# Variants of a minibinder against a DUF2188 domain-containing protein

The starting design is a 93-residue helical minibinder that lies across the strands and neighbouring loops of a DUF2188 domain-containing protein. Nothing here rests on measurement: every structure and outcome is a prediction.

Target sequence: MADTLTAPVSWRSAQRGLWVASADEHPVGIVTEKWTHGFVVTTRTGRNLGTYRSLEEAQGALEASL

Starting design: SPKERFAKEIENMSGDELLALFSEVLKSWSKKRAAVEAAGGGASAAERASLEQAFDNLHTILMQLDVVEVANPDDKDLRRRVKEAISRFIFPP

Predicted starting complex, target first:
């Protein structure tokens, strides 16, 4: 069976400039807004997946990495 | 992995302990970032690796701070202090 069957990812706007992704009630990553650099994506293990120009692109990148 | 080991090491820390650690690492990261920026292309691989490590540690602590905040919804003082600490990282002076 393919391992693409994971808990759905939910997003929470924890505070201005911070969005937390959760799966199965555990954080799996975050997006932080850096106003001069865009939206930085960091996984639960601290890995930087890059900087994106929009929140939607950043969130998609995290979801694709899971 | 080293990052997973760090996450395990801090998972039992109190909110106060996490806030103190976050503040300490944030200061260290800020100094490292400023030094790398001042060096431009001249920063060494070791300096860049050290900056990346501090950055990774900040996000690991930040995620644990979020866990502790969510677990303590009635603690308005803790929640305020966590939000302020994270804001200093996101919107540095």
């Amino acid at each position: 069976m393919a391992d693409t069957l994971t808990a759905p990812v939910s997003w929470r706007s924890a505070q201005r400039g911070l969005w937390v992704a959760s799966a199965d009630e555990h954080p799996v990553g975050i997006v932080t807004e850096k106003w001069t650099h865009g939206f930085v994506v960091t996984t639960r293990t601290g890995r930087n997946l890059g900087t994106y120009r929009s929140l939607e692109e950043a969130q998609g990148a995290l979801e694709a990495s899971l | 992995s080293p990052k997973e080991r760090f996450a395990k090491e801090i998972e039992n820390m109190s909110g106060d302990e996490l806030l103190a650690l976050f503040s300490e690492v944030l200061k260290s990261w800020s100094k490292k970032r400023a030094a790398v920026e001042a060096a431009g292309g001249g920063a060494s691989a070791a300096e860049r690796a050290s900056l990346e490590q501090a950055f990774d540690n900040l996000h690991t602590i930040l995620m644990q701070l979020d866990v502790v905040e969510v677990a303590n919804p009635d603690d308005k003082d803790l929640r305020r202090r966590v939000k302020e600490a994270i804001s200093r990282f996101i919107f540095p002076p």

Binder helix 3 runs over the strands, with His59, Leu62 and Met63 around target Leu18, Ile30 and Thr42. Helix 4 meets the target stretch from Ala14 to Leu18, and helix 1 reaches the target loop at Thr45 and Gly46. Each candidate mutates the current lead, meaning the best binder design so far, and is compared with it.

## T60V and D66V

Binder Thr60 has no lasting contact, while Asp66 forms a salt bridge with target Arg12. In silico, T60V with D66V should raise affinity greatly, and this candidate becomes the current lead.

Val60 rests on target Gly46, and Val66 on target Val20 and Pro27. Binder Val67 and Val70 gain contacts with target Arg44 and Pro27, while binder Lys3 loosens. Covering nonpolar surface probably outweighs the lost salt bridge, though the two mutations' shares are unknown.

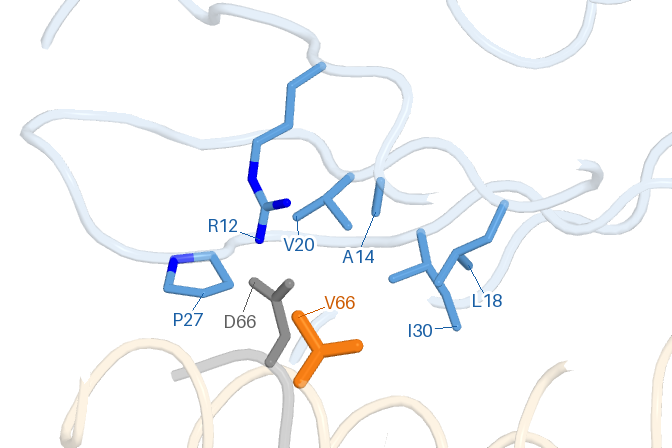
D66V near target Arg12, Val20 and Pro27, with the old side chain gray, the new one orange and target residues blue. Only one of the repeated predictions is pictured each time, with dashes for its possible hydrogen bonds; the text counts only contacts that most of the models share.

## S87L and I90W

Binder Ser87 hydrogen bonds to target Gln15, and Ile90 lies against target Gly17. With S87L and I90W, the binder is predicted to bind more weakly than the current lead.

Trp90 spreads over target Arg16, Gly17 and Glu33, but Leu87 only grazes Gln15. The broader contact may not repay the lost hydrogen bond.

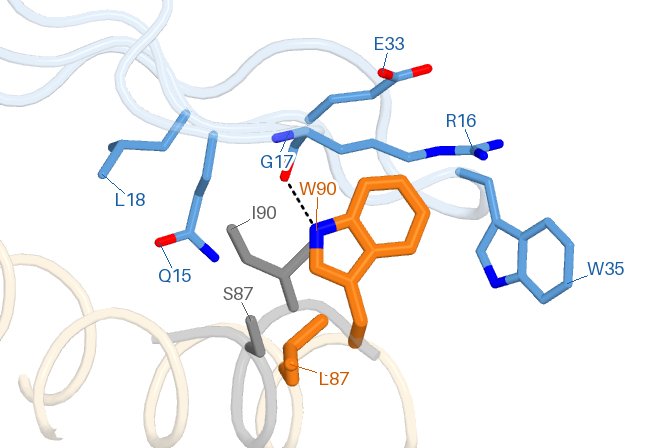
I90W and S87L with target Gln15, Arg16, Gly17 and Glu33.

## M63L and F91E

Binder Met63 sits among target Pro27, Gly29, Ile30, Thr43 and Arg44, while Phe91, in the terminal loop, leans on target Arg16. Predicted affinity after M63L and F91E is about unchanged, so neither is kept.

Leu63 fills much the same site, which suggests that another hydrophobic side chain of similar size can serve. Glu91 makes only faint contact.

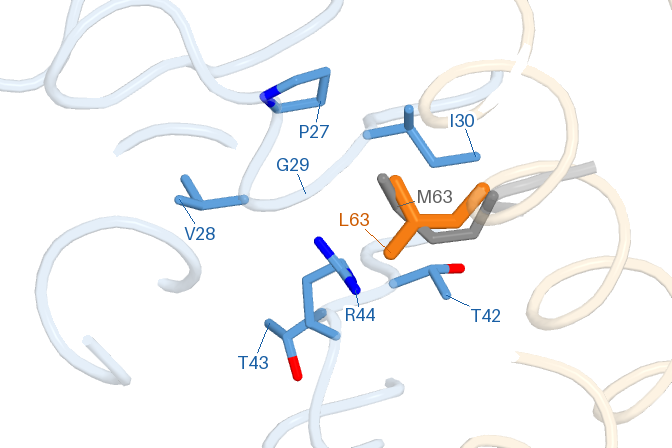
M63L among target Pro27, Gly29, Ile30, Thr42 and Arg44.

## H59Y and E69T

Binder His59 hydrogen bonds to target Thr32 and touches Val40 and Thr42; binder Glu69 has no regular partner. The H59Y and E69T candidate is expected to bind far less tightly than the current lead.

No reliable binding arrangement emerges. Tyrosine may be too large for the histidine's place, but E69T could also contribute.

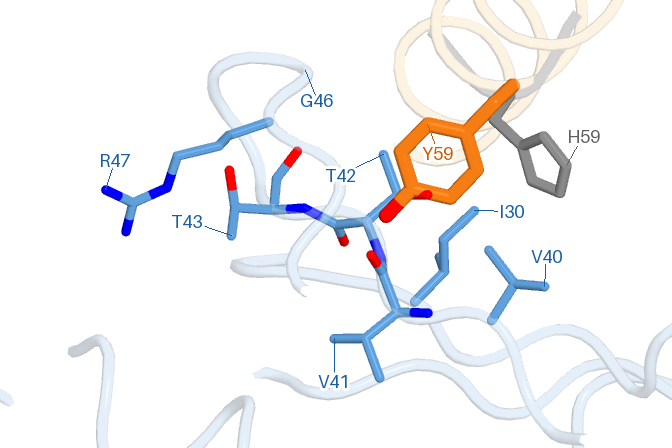
H59Y laid onto the earlier design's pose, near target Ile30, Val40 and Thr42.

## V70W and F89I

Binder Val70 touches target Pro27, whereas Phe89 in helix 4 has no consistent contact. The thing to know about V70W with F89I is that it greatly weakens the modelled interaction.

Trp70 lies along target Glu25, His26 and Pro27 and hydrogen bonds to the Glu25 backbone. Binder Lys3 gains target Asn48, while binder His59 loses target Val40. The bulky ring might shift helix 3, but the contacts do not readily explain so large a loss.

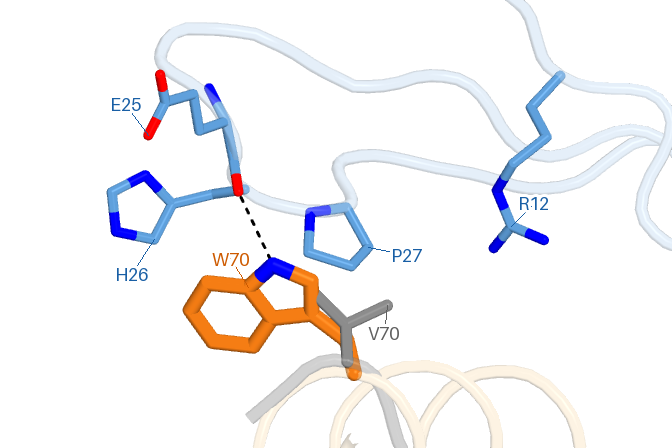
V70W beside target Glu25, His26 and Pro27.

## K83L

Binder Lys83, in helix 4, lies against target Gln15 and makes a backbone hydrogen bond with it. What K83L produces is weaker predicted binding.

Leu83 only brushes target Ala14 and Gln15, and binder Ser87 also loses its bond to Gln15. A new salt bridge from binder Glu69 to target Arg12 does not compensate. The shorter, branched leucine probably seats this helix less well.

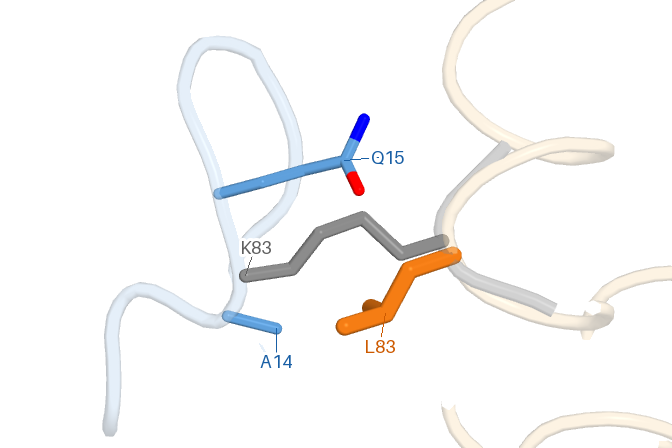
K83L next to target Ala14 and Gln15.

## M63S and I86M

Binder Met63 fills the site between target Ile30 and Arg44, and Ile86 touches target Gln15 and Leu18. By computation, M63S with I86M should lower affinity sharply.

The binder cannot be placed with confidence. Small, polar serine plausibly leaves the methionine site unfilled, although I86M is not separated from it.

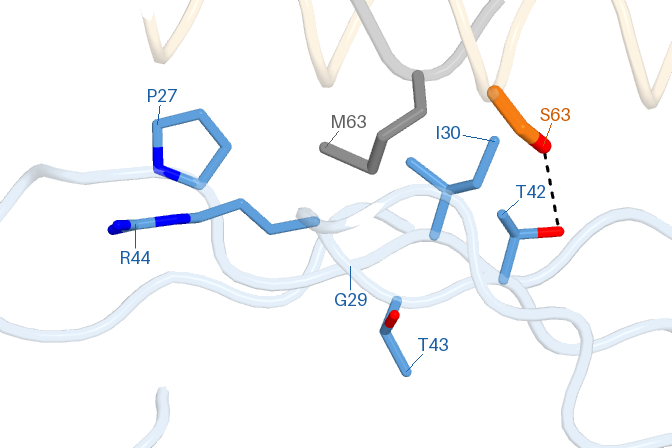
M63S with target Gly29, Ile30, Thr43 and Arg44.

## E4F and M63E

Binder Glu4, in helix 1, just reaches target Thr45, while Met63 nestles against target Gly29 and Ile30. Carrying E4F and M63E, the binder is predicted to bind far more weakly than the current lead.

Its position on the target is uncertain. Burying a charge at position 63 is a likely cost, and the effect of E4F is unknown.

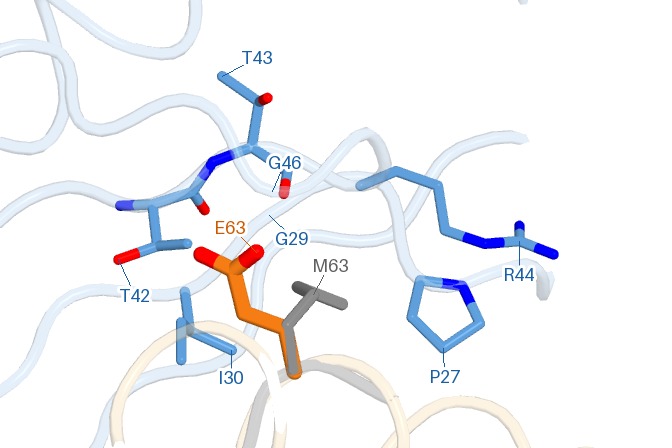
M63E laid onto the earlier design's pose, near target Gly29, Ile30 and Arg44.

## L62R and K83R

Binder Leu62 contacts target Leu18 and Ile30, and Lys83 holds target Gln15. Computed affinity after L62R and K83R is greatly reduced.

There is no dependable model of this complex. Charged arginine would suit the hydrophobic patch under position 62 poorly, but K83R may share the blame.

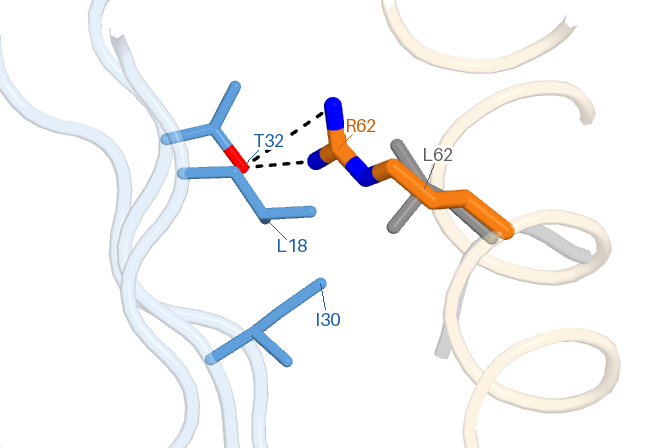
L62R near target Leu18, Ile30 and Thr32.

## E4Q and H59Q

Binder Glu4 skims target Thr45, and His59 bonds to target Thr32 while resting on Val40 and Thr42. In the model, E4Q with H59Q may well bind as tightly as the current lead, which stays.

Gln59 hydrogen bonds to both target threonines, perhaps offsetting reduced packing. Gln4 remains peripheral.

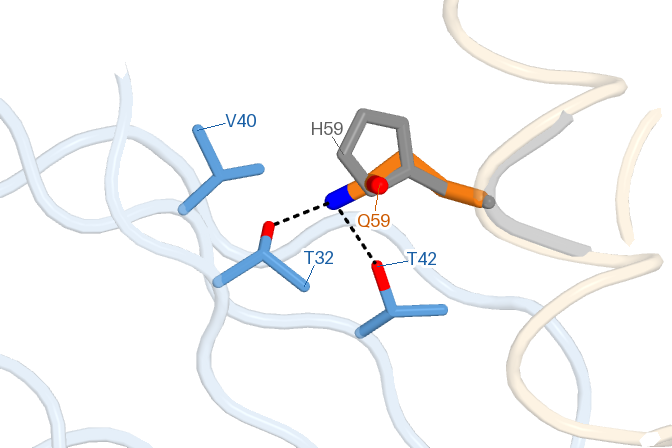
H59Q with target Thr32, Val40 and Thr42.

## F91E

Binder Phe91 lies against target Arg16. The point about F91E on its own is that it leaves the predicted interaction about as strong, and it is not kept.

Glu91 merely grazes target Trp35 and forms no salt bridge with Arg16. The ring's contact seems to be worth little.

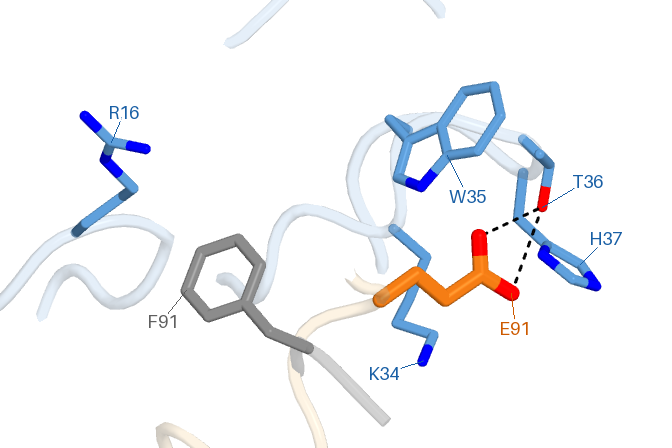
F91E near target Arg16, Lys34 and Trp35.

## V60S and M63L

Binder Val60 covers target Gly46, one helical turn from where Met63 meets target Ile30. What V60S with M63L produces is far weaker modelled binding.

Ser60 hardly reaches target Thr42 and Gly46. Leu63 stays in its site, but binder Leu62 loses target Ile30, and binder Val67 and Ile90 pick up contacts. Since M63L is tolerated alongside F91E, losing valine's nonpolar packing is the likelier cause.

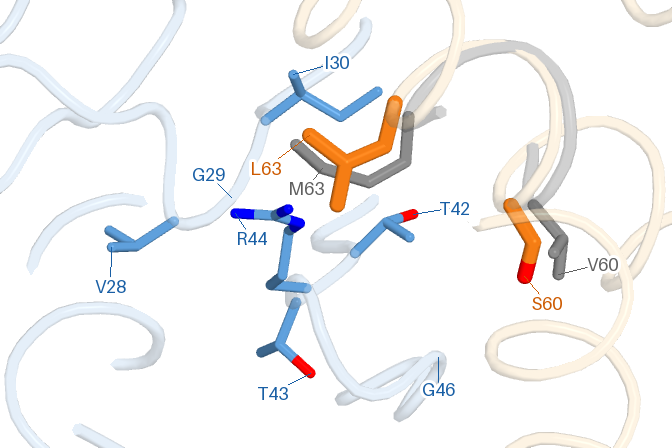
M63L and V60S with target Ile30, Thr42, Arg44 and Gly46.

## F91A

F91A removes the binder ring that rests on target Arg16. In silico, it should not appreciably alter affinity, and the current lead stands.

Ala91 retains only a trace of that contact. As with glutamate, the result suggests a permissive position.

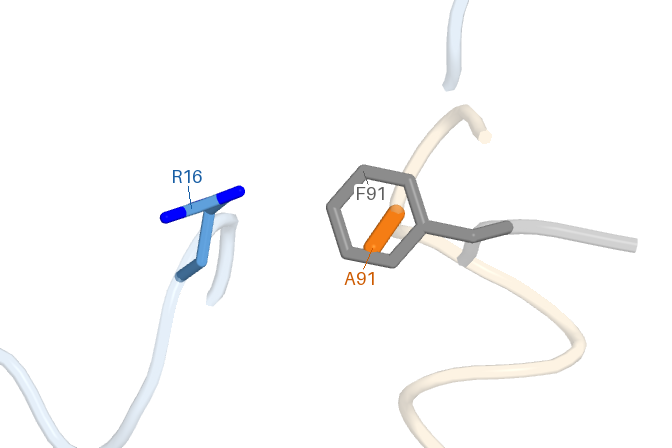
F91A beside target Arg16.

## F55E

Binder Phe55, in helix 3, touches target Val40 in the starting design but has no stable contact in the current lead. With F55E, the binder is predicted to bind more strongly, and it becomes the current lead.

Glu55 comes just within reach of target Lys34. Loose charge attraction, or removal of an unused hydrophobic ring, may help; no salt bridge appears.

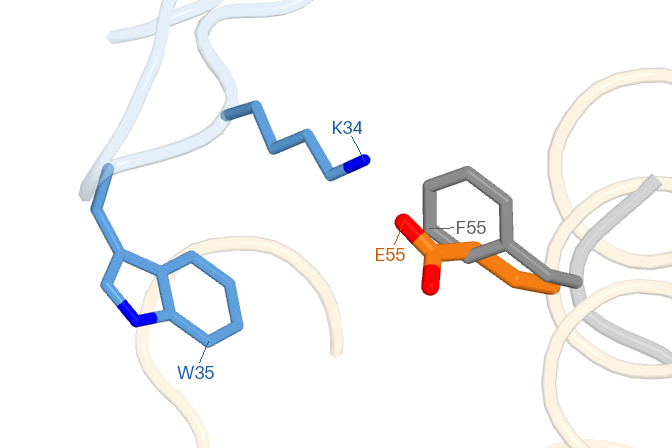
F55E near target Lys34 and Trp35.

## K3S and I86A

Binder Lys3 lightly touches target Gly46 and Asn48, and Ile86 sits on target Gln15 and Leu18. Expected affinity after K3S and I86A is improved, and both are carried forward.

Ser3 hydrogen bonds to the backbone of target Gly46, and binder Asp56 gains a bond to target Asn48. Ala86 keeps little contact. Smaller side chains may let the binder settle against this loop, but neither mutation can be credited separately.

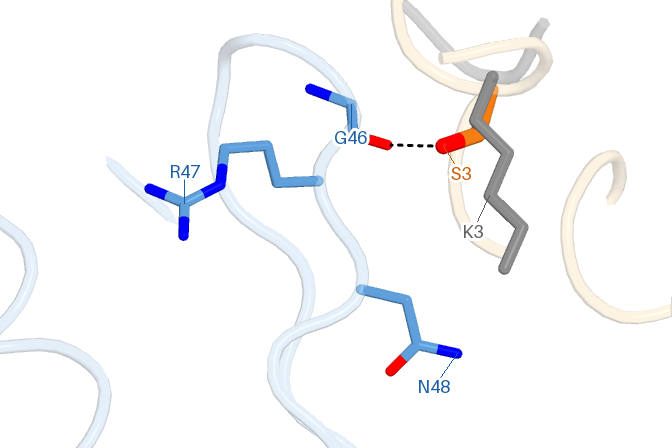
K3S with target Gly46, Arg47 and Asn48.

## E4P and K83M

Binder Glu4 now rests on target Arg47, and Lys83 still holds target Gln15. The E4P and K83M candidate is predicted to bind about as tightly as the current lead and is not kept.

Unlike leucine, Met83 preserves the backbone bond, and it contacts target Ala14, Gln15 and Leu18. Pro4 makes little contact, and binder Ser3 and Ser87 lose their hydrogen bonds to the target. Gains and losses may cancel.

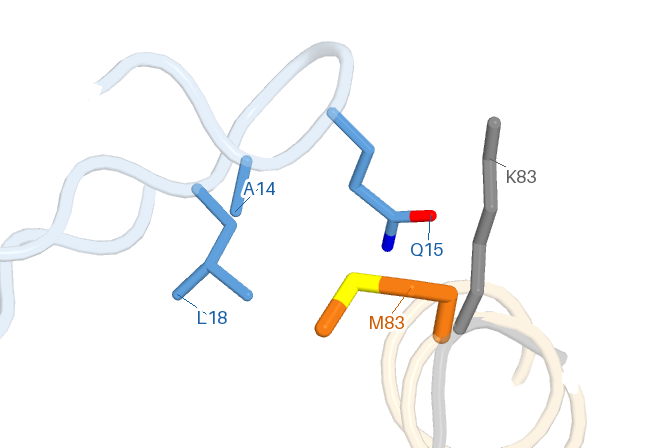
K83M with target Ala14, Gln15 and Leu18.

## V66I

Binder Val66 covers target Val20 and Pro27. The thing to know about V66I is that it leaves modelled affinity essentially alone, so valine stays.

Ile66 touches the same pair, suggesting that the extra carbon fits but adds little.

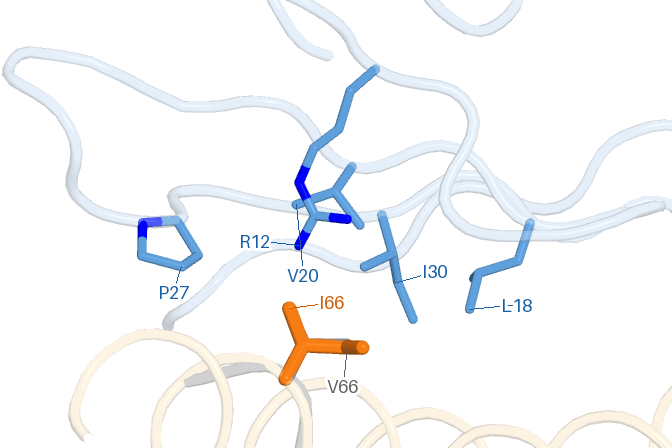
V66I near target Leu18, Val20 and Pro27.

## M63E and F89W

Binder Met63 spans target Pro27, Gly29, Ile30, Thr43 and Arg44, and Phe89 now makes a backbone hydrogen bond with target Lys34. What M63E with F89W produces is far weaker predicted binding.

Glu63 bonds to the backbone of target Ile30 but loses Pro27 and Thr43. Trp89 scarcely meets target Lys34, and binder Ser3 loses its bond. Both Glu63 candidates fare badly, consistent with a cost for burying charge, though neither isolates it.

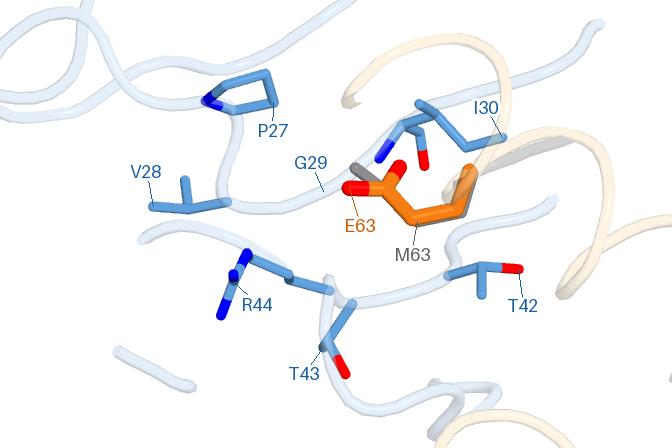
M63E among target Pro27, Gly29, Ile30 and Arg44.

## The design with K3S, F55E, T60V, D66V and I86A

The best candidate overall carries these five mutations. It has a confidently modelled interface and is predicted to bind far better than the starting design.

Final design: SPSERFAKEIENMSGDELLALFSEVLKSWSKKRAAVEAAGGGASAAERASLEQAEDNLHVILMQLVVVEVANPDDKDLRRRVKEAASRFIFPP

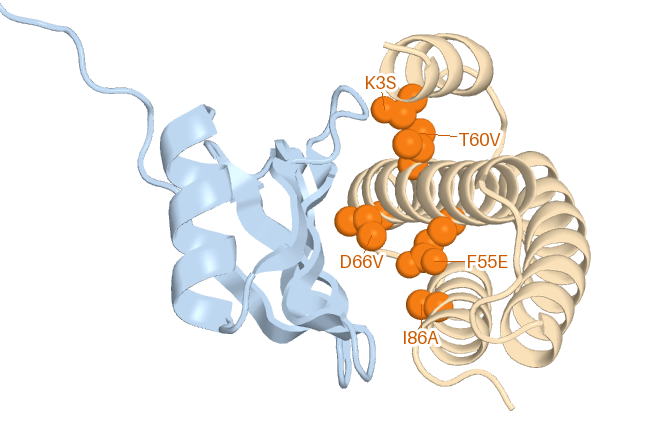
The whole final complex, with the target pale blue, the binder pale orange and side chains that differ from the start as orange spheres.

## What this target wants from a binder

The predictions favor a nonpolar face on binder helix 3: valine at 60 against target Gly46, leucine at 62 on target Leu18 and Ile30, methionine or leucine at 63, and valine or isoleucine at 66 over target Val20 and Pro27.

Around that face they favor polar partners: histidine or glutamine at 59 for target Thr32, glutamate at 55 near target Lys34, and Ser3, introduced together with Ala86, for the backbone of target Gly46. Binder position 83 appears to suit lysine or methionine, which keep the backbone bond to target Gln15. Position 91 tolerates both small and acidic replacements.

The predictions disfavor leucine at 83. With less certainty, because these mutations come in pairs, they also disfavor serine at 60 or 63, charge at 62 or 63, large aromatics at 59 or 70, and added bulk at 87 and 90.